# Design review: a nanobody against a Dabb family protein

The starting design was a 126-residue nanobody (VHH), modelled against a largely helical surface of a Dabb family protein from Eubacteriales.

Target: MVRHIVLWSLEGNLTKQEKKETAGKIKELLEPIKEKVPGAVKVEVIINELDSSNRDVALISEFTDTEALAAYQVHPDHLAAKEYIGSVAGNRACLDYEY

Starting design: EVQLVESGGGVVQPGGSLRLSCAASGFTFSFGFMYWYRQAAGIERELIASISSRGLTDYVDSVKGRFTISRDNSENTMYLQMNSLRAEDTGLYYCAKLELVPGRPGSGGYGGALVWGQGTLVTVSS

Predicted complex (target, then binder):
Amino acid sequence: MVRHIVLWSLEGNLTKQEKKETAGKIKELLEPIKEKVPGAVKVEVIINELDSSNRDVALISEFTDTEALAAYQVHPDHLAAKEYIGSVAGNRACLDYEY
Amino acid sequence: EVQLVESGGGVVQPGGSLRLSCAASGFTFSFGFMYWYRQAAGIERELIASISSRGLTDYVDSVKGRFTISRDNSENTMYLQMNSLRAEDTGLYYCAKLELVPGRPGSGGYGGALVWGQGTLVTVSS
């Protein structure tokens, strides 16, 4: 099993509502990919609602192995999502681990 | 290095069938993830079917129930059986293989890229 965790900050002078809407779009783009990639077990986008966070959006995902994670990455829907995320987000951190 | 060669394309009437083949060479016995994509004129390449190294499959809705992806390990070949063909299935069909590339420091750790075949043309017309 492989867990893939990504954190982003949303860029620009966005209001709280604009951040929520932008993060919601990221969620709509990423979560359906779970059903399209054999070996994707979990694809969940977390939208920050607490002032203590230093990131605005997280991806919490799980795959059967590193091959399934790579298949998720090359999927056309993921490539499209990555393009949108790159236009609205930065400060990316990523942690991958096996368990 | 991995090479992929598609075959089996041709001209067929609506409602007809074709079987595409993708012969793979340049690696031992495992295909890894393999895919069929298609490209109609004026449109970007579209993923239509995938098969994992463990034999799990996925299809886009427009081909579900009509197309079947499969593989034959003894021949290092992947297939796409296409039934009930429609005019909108016309296009250039590509096979692709996921190649795992070792992660680079700071890359985010995914380590994958697609290797492509040259394509085989399918024309569905009366």
């Amino acid at each position: 099993m492989v867990r893939h965790i990504v954190l982003w900050s949303l860029e620009g002078n966005l209001t709280k509502q604009e951040k929520k809407e932008t993060a919601g779009k990221i969620k709509e783009l990423l979560e359906p990919i779970k059903e399209k990639v054999p070996g994707a077990v979990k694809v969940e986008v977390i939208i920050n609602e607490l002032d203590s966070s230093n990131r605005d959006v997280a991806l919490i995902s799980e795959f059967t192995d590193t091959e399934a994670l790579a298949a998720y990455q090359v999927h056309p829907d993921h490539l499209a999502a990555k393009e949108y995320i790159g236009s609205v987000a930065g400060n990316r951190a990523c942690l991958d681990y096996e368990y | 290095e991995v090479q992929l060669v598609e075959s089996g394309g041709g001209v067929v009437q609506p409602g007809g069938s074709l079987r595409l083949s993708c012969a793979a060479s340049g690696f031992t016995f495992s295909f890894g993830f393999m895919y069929w994509y298609r490209q109609a004129a004026g449109i970007e390449r579209e993923l239509i079917a995938s098969i994992s190294s463990r034999g799990l499959t996925d299809y886009v809705d427009s081909v579900k129930g009509r197309f079947t992806i499969s593989r034959d390990n003894s021949e290092n070949t992947m297939y796409l059986q296409m039934n009930s063909l429609r005019a909108e299935d016309t296009g250039l069909y590509y096979c692709a293989k996921l190649e795992l590339v070792p992660g680079r420091p700071g890359s985010g750790g995914y380590g994958g890229a697609l290797v492509w075949g040259q394509g085989t043309l399918v024309t569905v017309s009366s």

All structures and binding changes described here were computed from predicted interfaces, not measured. Numbering is sequential along each chain rather than by an antibody scheme.

In the binder's CDR1, Phe33 nestled among target Pro38, Glu67, Ala68 and Ala71. In CDR2, Ser53 hydrogen-bonded to target Glu67, Arg54 formed a salt bridge with target Asp65, and Leu56 and Asp58 lay against target Pro38. Framework Tyr37 and Leu47 covered target Pro76. From CDR3, Leu98 rested on target Ala70, Ala71 and Val74, and Tyr110 on target Leu69.

## 1. Positions 32, 33 and 110

Gly32→Asn, Phe33→Trp and Tyr110→His were evaluated together for their effect on binding, and the prediction was strongly unfavorable. The mutant could not be placed reliably, so its contacts were unknown. Tryptophan may have been too large for the site between target Pro38 and Ala71, although the side chain added beside target Glu67 could also have mattered.

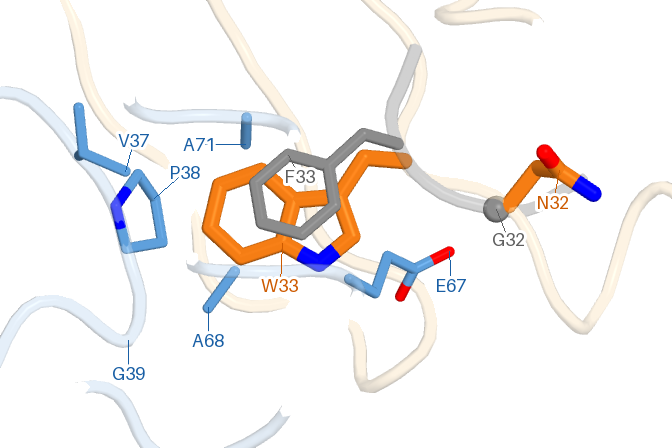
Phe33→Trp and Gly32→Asn laid onto the earlier pose near target Pro38, Glu67 and Ala71, with old side chains gray, new ones orange and target residues blue. In every panel, a dashed line is a polar contact in that particular model; a bond that most other predictions lack is treated as absent in the text.

## 2. Positions 58, 109, 110 and 112

With Asp58→Ile, Gly109→Thr, Tyr110→Phe and Gly112→Met adopted, the target was predicted to be held far more weakly. Binder Gly109 had grazed target Asp96, and Gly112 target Ala70 and Val74. No dependable complex emerged. Glycine allows tight turns and close approach, so replacing two may have distorted CDR3.

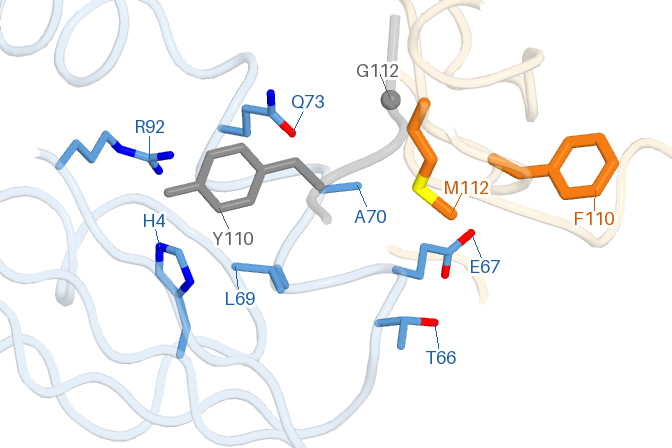
Tyr110→Phe and Gly112→Met laid onto the earlier pose near target Leu69, Ala70 and Gln73.

## 3. Positions 33 and 100

When Phe33→Tyr and Leu100→Met were made, predicted binding went down sharply. Binder Phe33 had been well packed, while Leu100 had only brushed target Glu67 and Ala70. Both changes were conservative, yet the binding mode became uncertain, and the earlier contacts did not explain why.

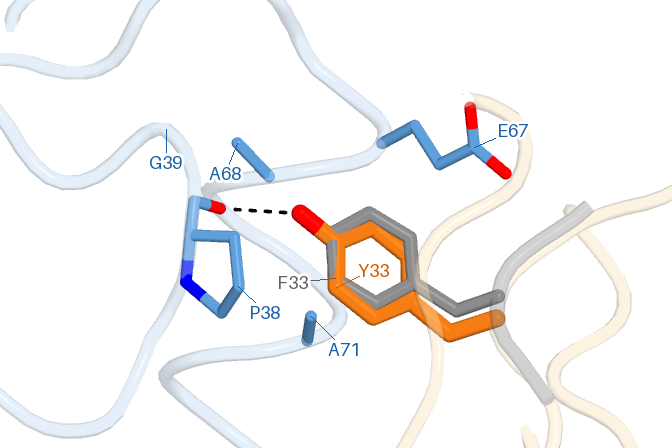
Phe33→Tyr beside target Pro38, Glu67, Ala68 and Ala71.

## 4. Positions 33, 35 and 107

Once Phe33→Met, Tyr35→Gln and Ser107→Gly were introduced, the modelled interaction weakened greatly. The binder lost two aromatic rings near target Ala71, one well packed and one peripheral, and had no clear placement. Flexible side chains may have matched that surface less well, but the change at 107, near target Arg92, could not be excluded.

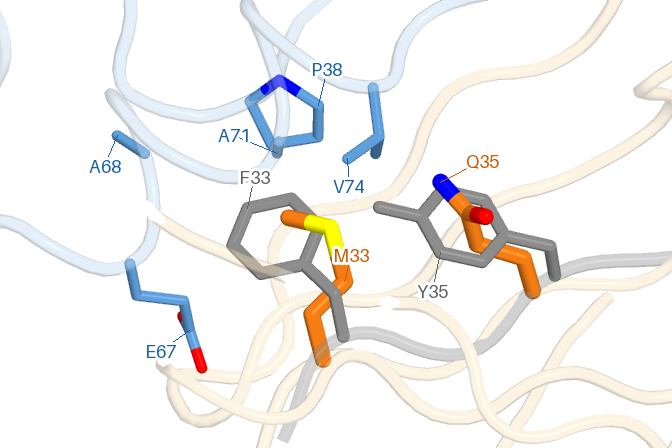
Phe33→Met and Tyr35→Gln with target Pro38, Ala71 and Val74.

## 5. Positions 107 and 110

The computed outcome of Ser107→Asp with Tyr110→Asn was a less stable complex. Binder Asp107 formed no salt bridge with target Arg92 despite their opposite charges, touching it as lightly as serine had. Binder Asn110 exchanged packing on target Leu69 for glancing contacts with Gln73 and Asp96. The mutant seemed to give up packing with no gain elsewhere, and the starting design was retained.

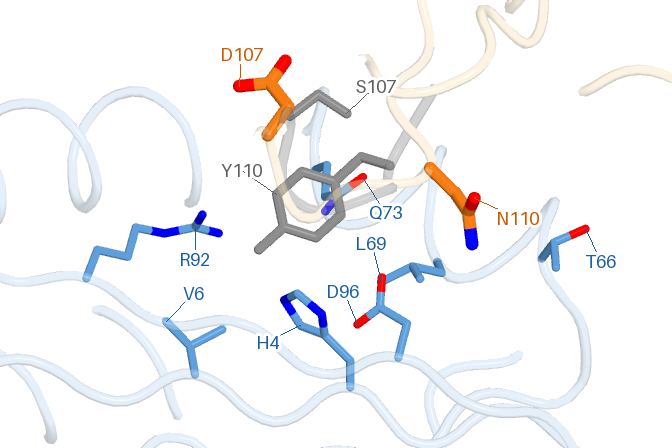
Tyr110→Asn and Ser107→Asp with target Leu69, Gln73, Arg92 and Asp96.

## 6. Positions 33, 100, 107 and 113

Against the best design so far, Phe33→Lys, Leu100→Arg, Ser107→Tyr and Ala113→Met were predicted to leave a much poorer binder. Its position on the target was unresolved. Of the replaced residues only Phe33 had made substantial contact, so one plausible cost was bringing a charged lysine against the target's nonpolar proline and alanines.

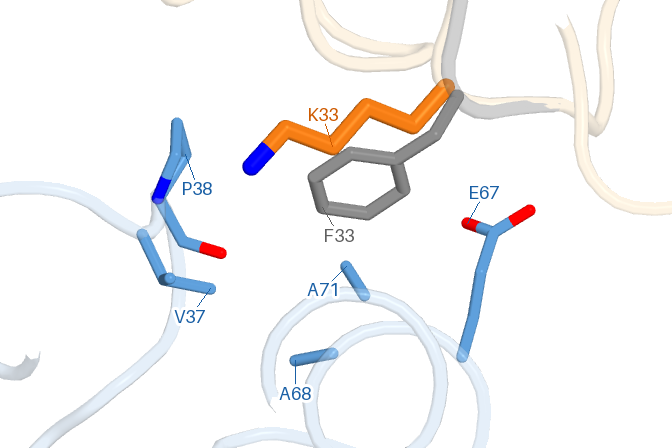
Phe33→Lys laid onto the earlier pose among target Pro38, Glu67, Ala68 and Ala71.

## 7. Positions 53, 58 and 110

Ser53→Ala, Asp58→Asn and Tyr110→Lys were assessed together, and the predicted effect on binding was favorable. Binder Asn58 kept aspartate's packing on target Lys36 and Pro38 and added a hydrogen bond to the backbone of Glu35. An amide can donate to a backbone carbonyl, which a carboxylate cannot.

That gain may have outweighed two losses: Ala53 could not hydrogen-bond to target Glu67 as serine had, and Lys110 left target Leu69 to graze Gln73. All three changes were carried forward.

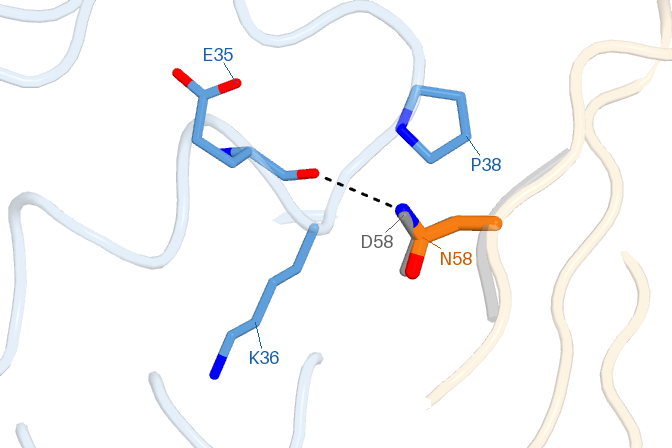
Asp58→Asn beside target Glu35, Lys36 and Pro38.

## 8. Positions 32 and 98

With Gly32→Glu and Leu98→Trp adopted, the target was expected to be held much more weakly than by mutant 7. No trustworthy arrangement was found. Binder Leu98 had fitted against target Ala70, Ala71 and Val74, where an indole may have been too bulky. Glutamate at 32 could also have repelled nearby target Glu67.

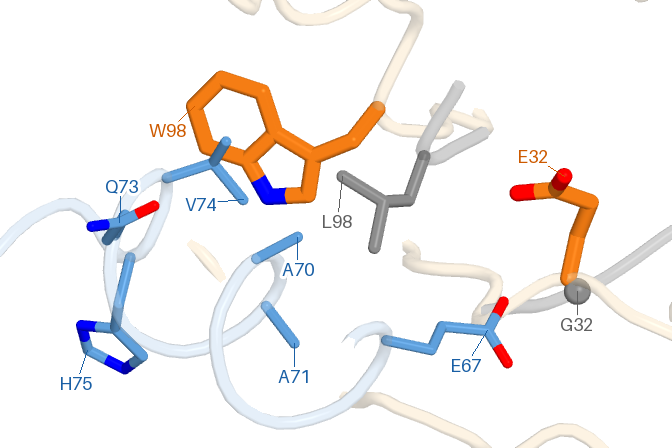
Leu98→Trp and Gly32→Glu laid onto the earlier pose near target Glu67, Ala70, Ala71 and Val74.

## 9. Positions 58, 102, 110 and 113

Making Asn58→Ser, Pro102→Arg, Lys110→Tyr and Ala113→Pro sent predicted binding steeply down. The new contacts could not be established. Serine may have been too short to reach the backbone of target Glu35 as asparagine had, and removing one proline while adding another could have reshaped CDR3.

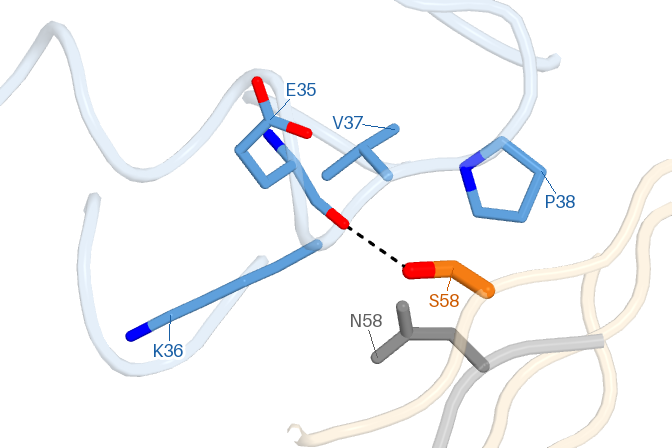
Asn58→Ser with target Glu35, Lys36 and Pro38.

## 10. Positions 30 and 112

Once Ser30→His and Gly112→Leu were introduced, the predicted interaction weakened severely and had no settled geometry. Binder Ser30 had only skimmed target Glu67, and Gly112 target Ala70 and Val74. Light contact need not mean spare room: as in mutant 2, a large side chain at 112 may have crowded the target helix.

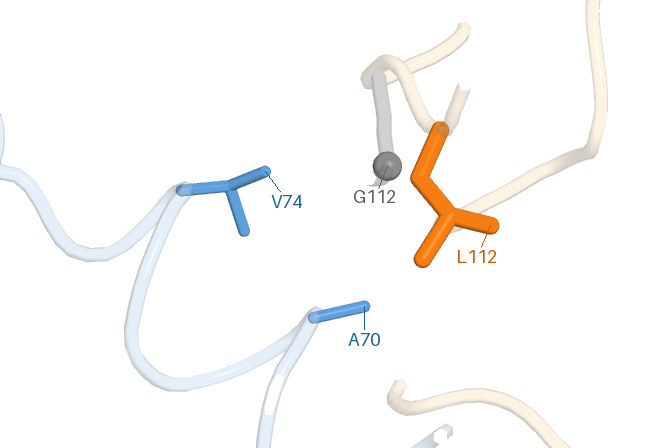
Gly112→Leu laid onto the earlier pose beside target Ala70 and Val74.

## 11. Positions 50 and 114

The modelled outcome of Ser50→Val with Leu114→Phe was a greatly destabilized complex. In the best design so far, Ser50 had lightly touched target Pro38 and Leu114 had leaned on target Val74. Both changes added nonpolar bulk that may not have fitted, though no reliable structure was available to confirm a clash.

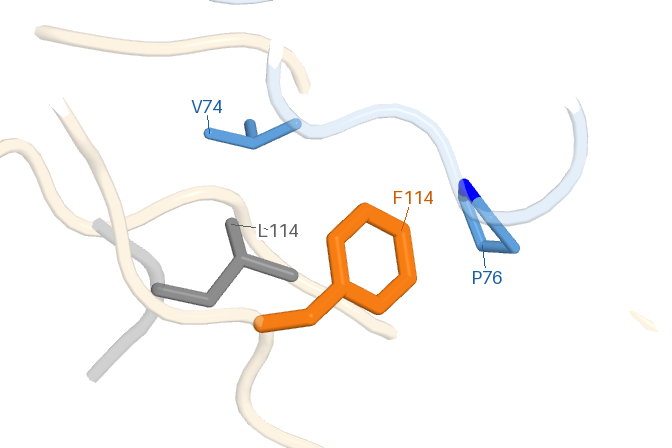
Leu114→Phe with target Val74 and Pro76.

## 12. Positions 33, 99, 110 and 111

Compared with the best design so far, Phe33→Tyr, Glu99→Val, Lys110→Tyr and Gly111→Asp were predicted to give a far poorer binder, with no well-defined interface. Binder Phe33 had supplied both packing and a backbone hydrogen bond to target Glu67. Binder Glu99 had lacked steady contact and Gly111 had merely brushed target Ala70 and Gln73, so any harm from replacing them may have come through loop shape.

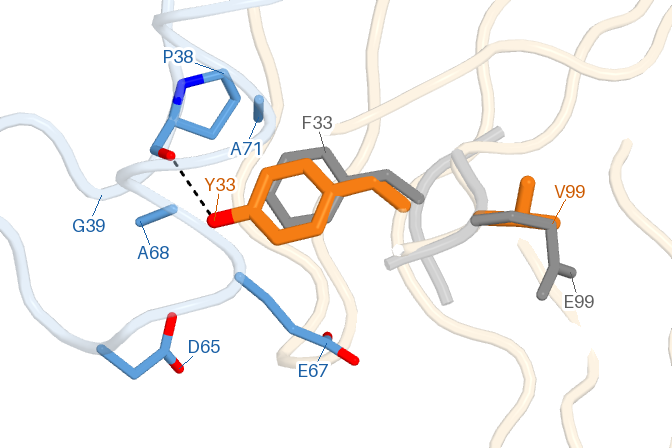
Phe33→Tyr and Glu99→Val with target Pro38, Asp65, Glu67 and Ala71.

## 13. Positions 33, 53, 107 and 110

Phe33→Tyr, Ala53→Ser, Ser107→Tyr and Lys110→Gln were evaluated as a set, and the computed effect on binding was favorable. Binder Tyr33 kept the ring's packing and hydrogen-bonded to the backbone of target Pro38, although the earlier backbone bond to Glu67 was no longer seen. The restored Ser53 regained its bond to target Glu67.

In CDR3, Tyr107 bonded through its backbone to target Arg92, and Gln110 settled against target Thr66, Leu69 and Ala70, whereas lysine had hardly engaged. All four changes were carried forward, with none isolated as the cause. Tyrosine at 33 had also appeared in mutants 3 and 12, so its value seemed to depend on the surrounding sequence.

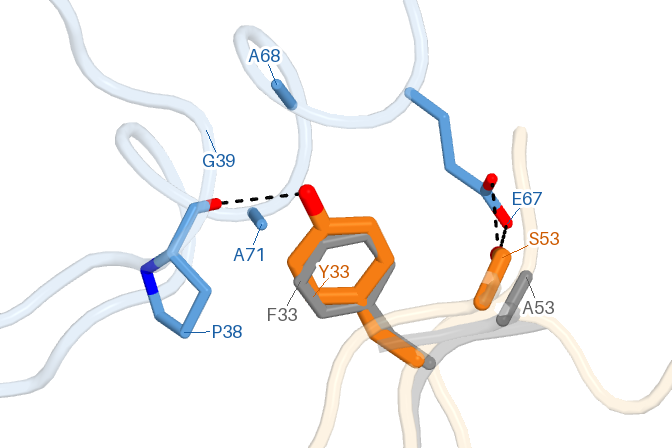
Phe33→Tyr and Ala53→Ser with target Pro38, Glu67, Ala68 and Ala71.

## 14. Positions 33, 50, 53 and 109

With Tyr33→Ile, Ser50→Trp, Ser53→Lys and Gly109→Asn adopted, the target was predicted to be held far more loosely than by mutant 13. The binder found no convincing position. It had lost the hydroxyls that bonded to target Pro38 and Glu67, along with a glycine whose backbone bonded to target Asp96. Any of these losses, or tryptophan's bulk near target Lys36, could have been responsible.

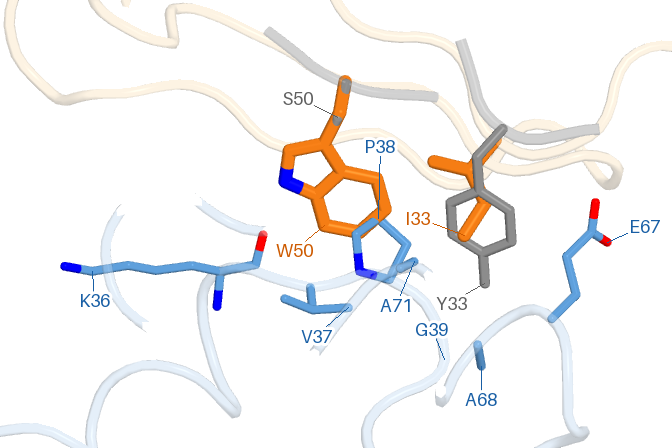
Tyr33→Ile and Ser50→Trp laid onto the earlier pose near target Lys36, Pro38 and Glu67.

## 15. Positions 31 and 56

When Phe31→Met and Leu56→Asp were made, predicted binding went up. In the best design so far, Leu56 had only grazed target Pro38 and Gly39, whereas Asp56 packed against Pro38, without forming a salt bridge. Binder residue 31 had no steady target contact before or after. The shorter side chain at 56 may have suited the target loop, but the contacts explained the gain only partly. Both changes were kept.

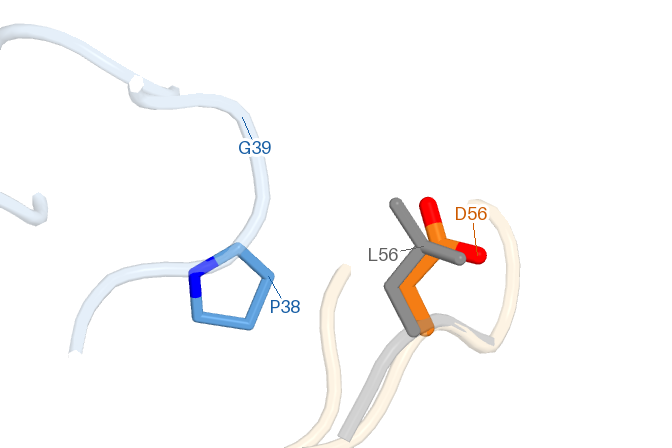
Leu56→Asp beside target Pro38 and Gly39.

## 16. Positions 32, 56, 58 and 111

Once Gly32→Ala, Asp56→Arg, Asn58→Tyr and Gly111→Thr were introduced, the computed interaction weakened drastically, and the binder's orientation was uncertain. Two compact residues on target Pro38 became large ones, removing the amide that had bonded to target Glu35. Crowding there was plausible, as was strain from replacing the glycines near target Glu67 and Ala70. These changes were dropped.

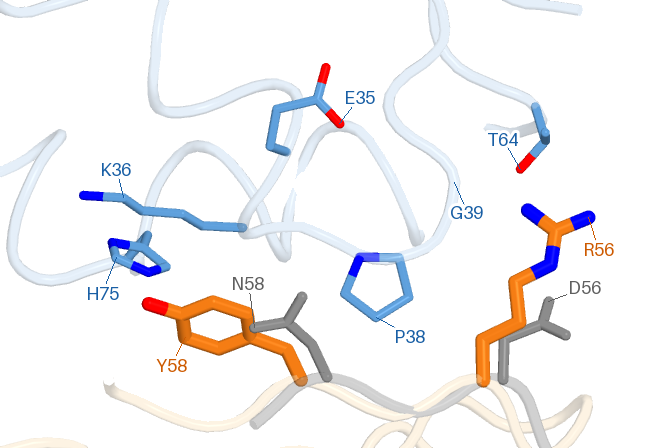
Asn58→Tyr and Asp56→Arg with target Glu35, Lys36, Pro38 and Gly39.

## The final design and what the target favors

Mutant 15 was the best overall and was predicted to bind far better than the starting design. It carried Phe31→Met, Phe33→Tyr, Leu56→Asp, Asp58→Asn, Ser107→Tyr and Tyr110→Gln, and its interface was modelled with confidence.

Final design: EVQLVESGGGVVQPGGSLRLSCAASGFTFSMGYMYWYRQAAGIERELIASISSRGDTNYVDSVKGRFTISRDNSENTMYLQMNSLRAEDTGLYYCAKLELVPGRPGYGGQGGALVWGQGTLVTVSS

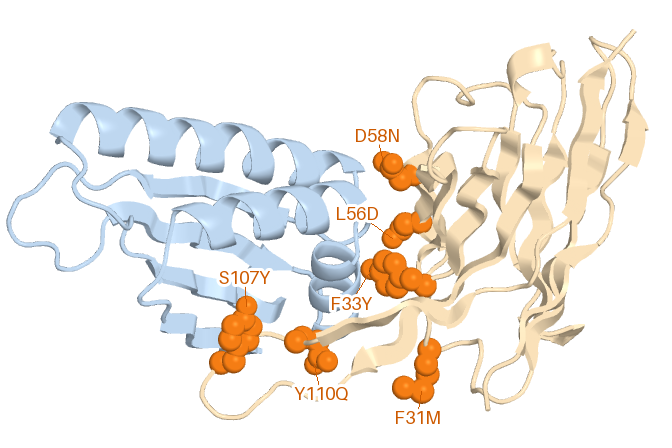
The final complex, with the target pale blue, the binder pale orange and side chains that differ from the start as orange spheres.

The predictions favored a binder that packed around target Pro38 and hydrogen-bonded to the nearby backbone, using tyrosine at 33, asparagine at 58 and a compact aspartate at 56. Along the target helix from Thr66 to Val74, they favored a small hydroxyl at binder position 53, a neutral glutamine at 110, and leucines at 98, 100 and 114. Framework Tyr37 and Leu47 gave target Pro76 nonpolar cover, while the backbones of binder Tyr107 and Gly109 bonded to target Arg92 and Asp96.

The predictions disfavored mutants that replaced the binder's glycines at 32, 109, 111 or 112, added bulk at 50, 98, 113 or 114, or put anything tried other than phenylalanine or tyrosine at 33. Because every mutant combined changes, these preferences were inferred from groups. Together they pointed to close packing by moderately sized side chains, well-placed hydrogen-bond donors and intact loop glycines.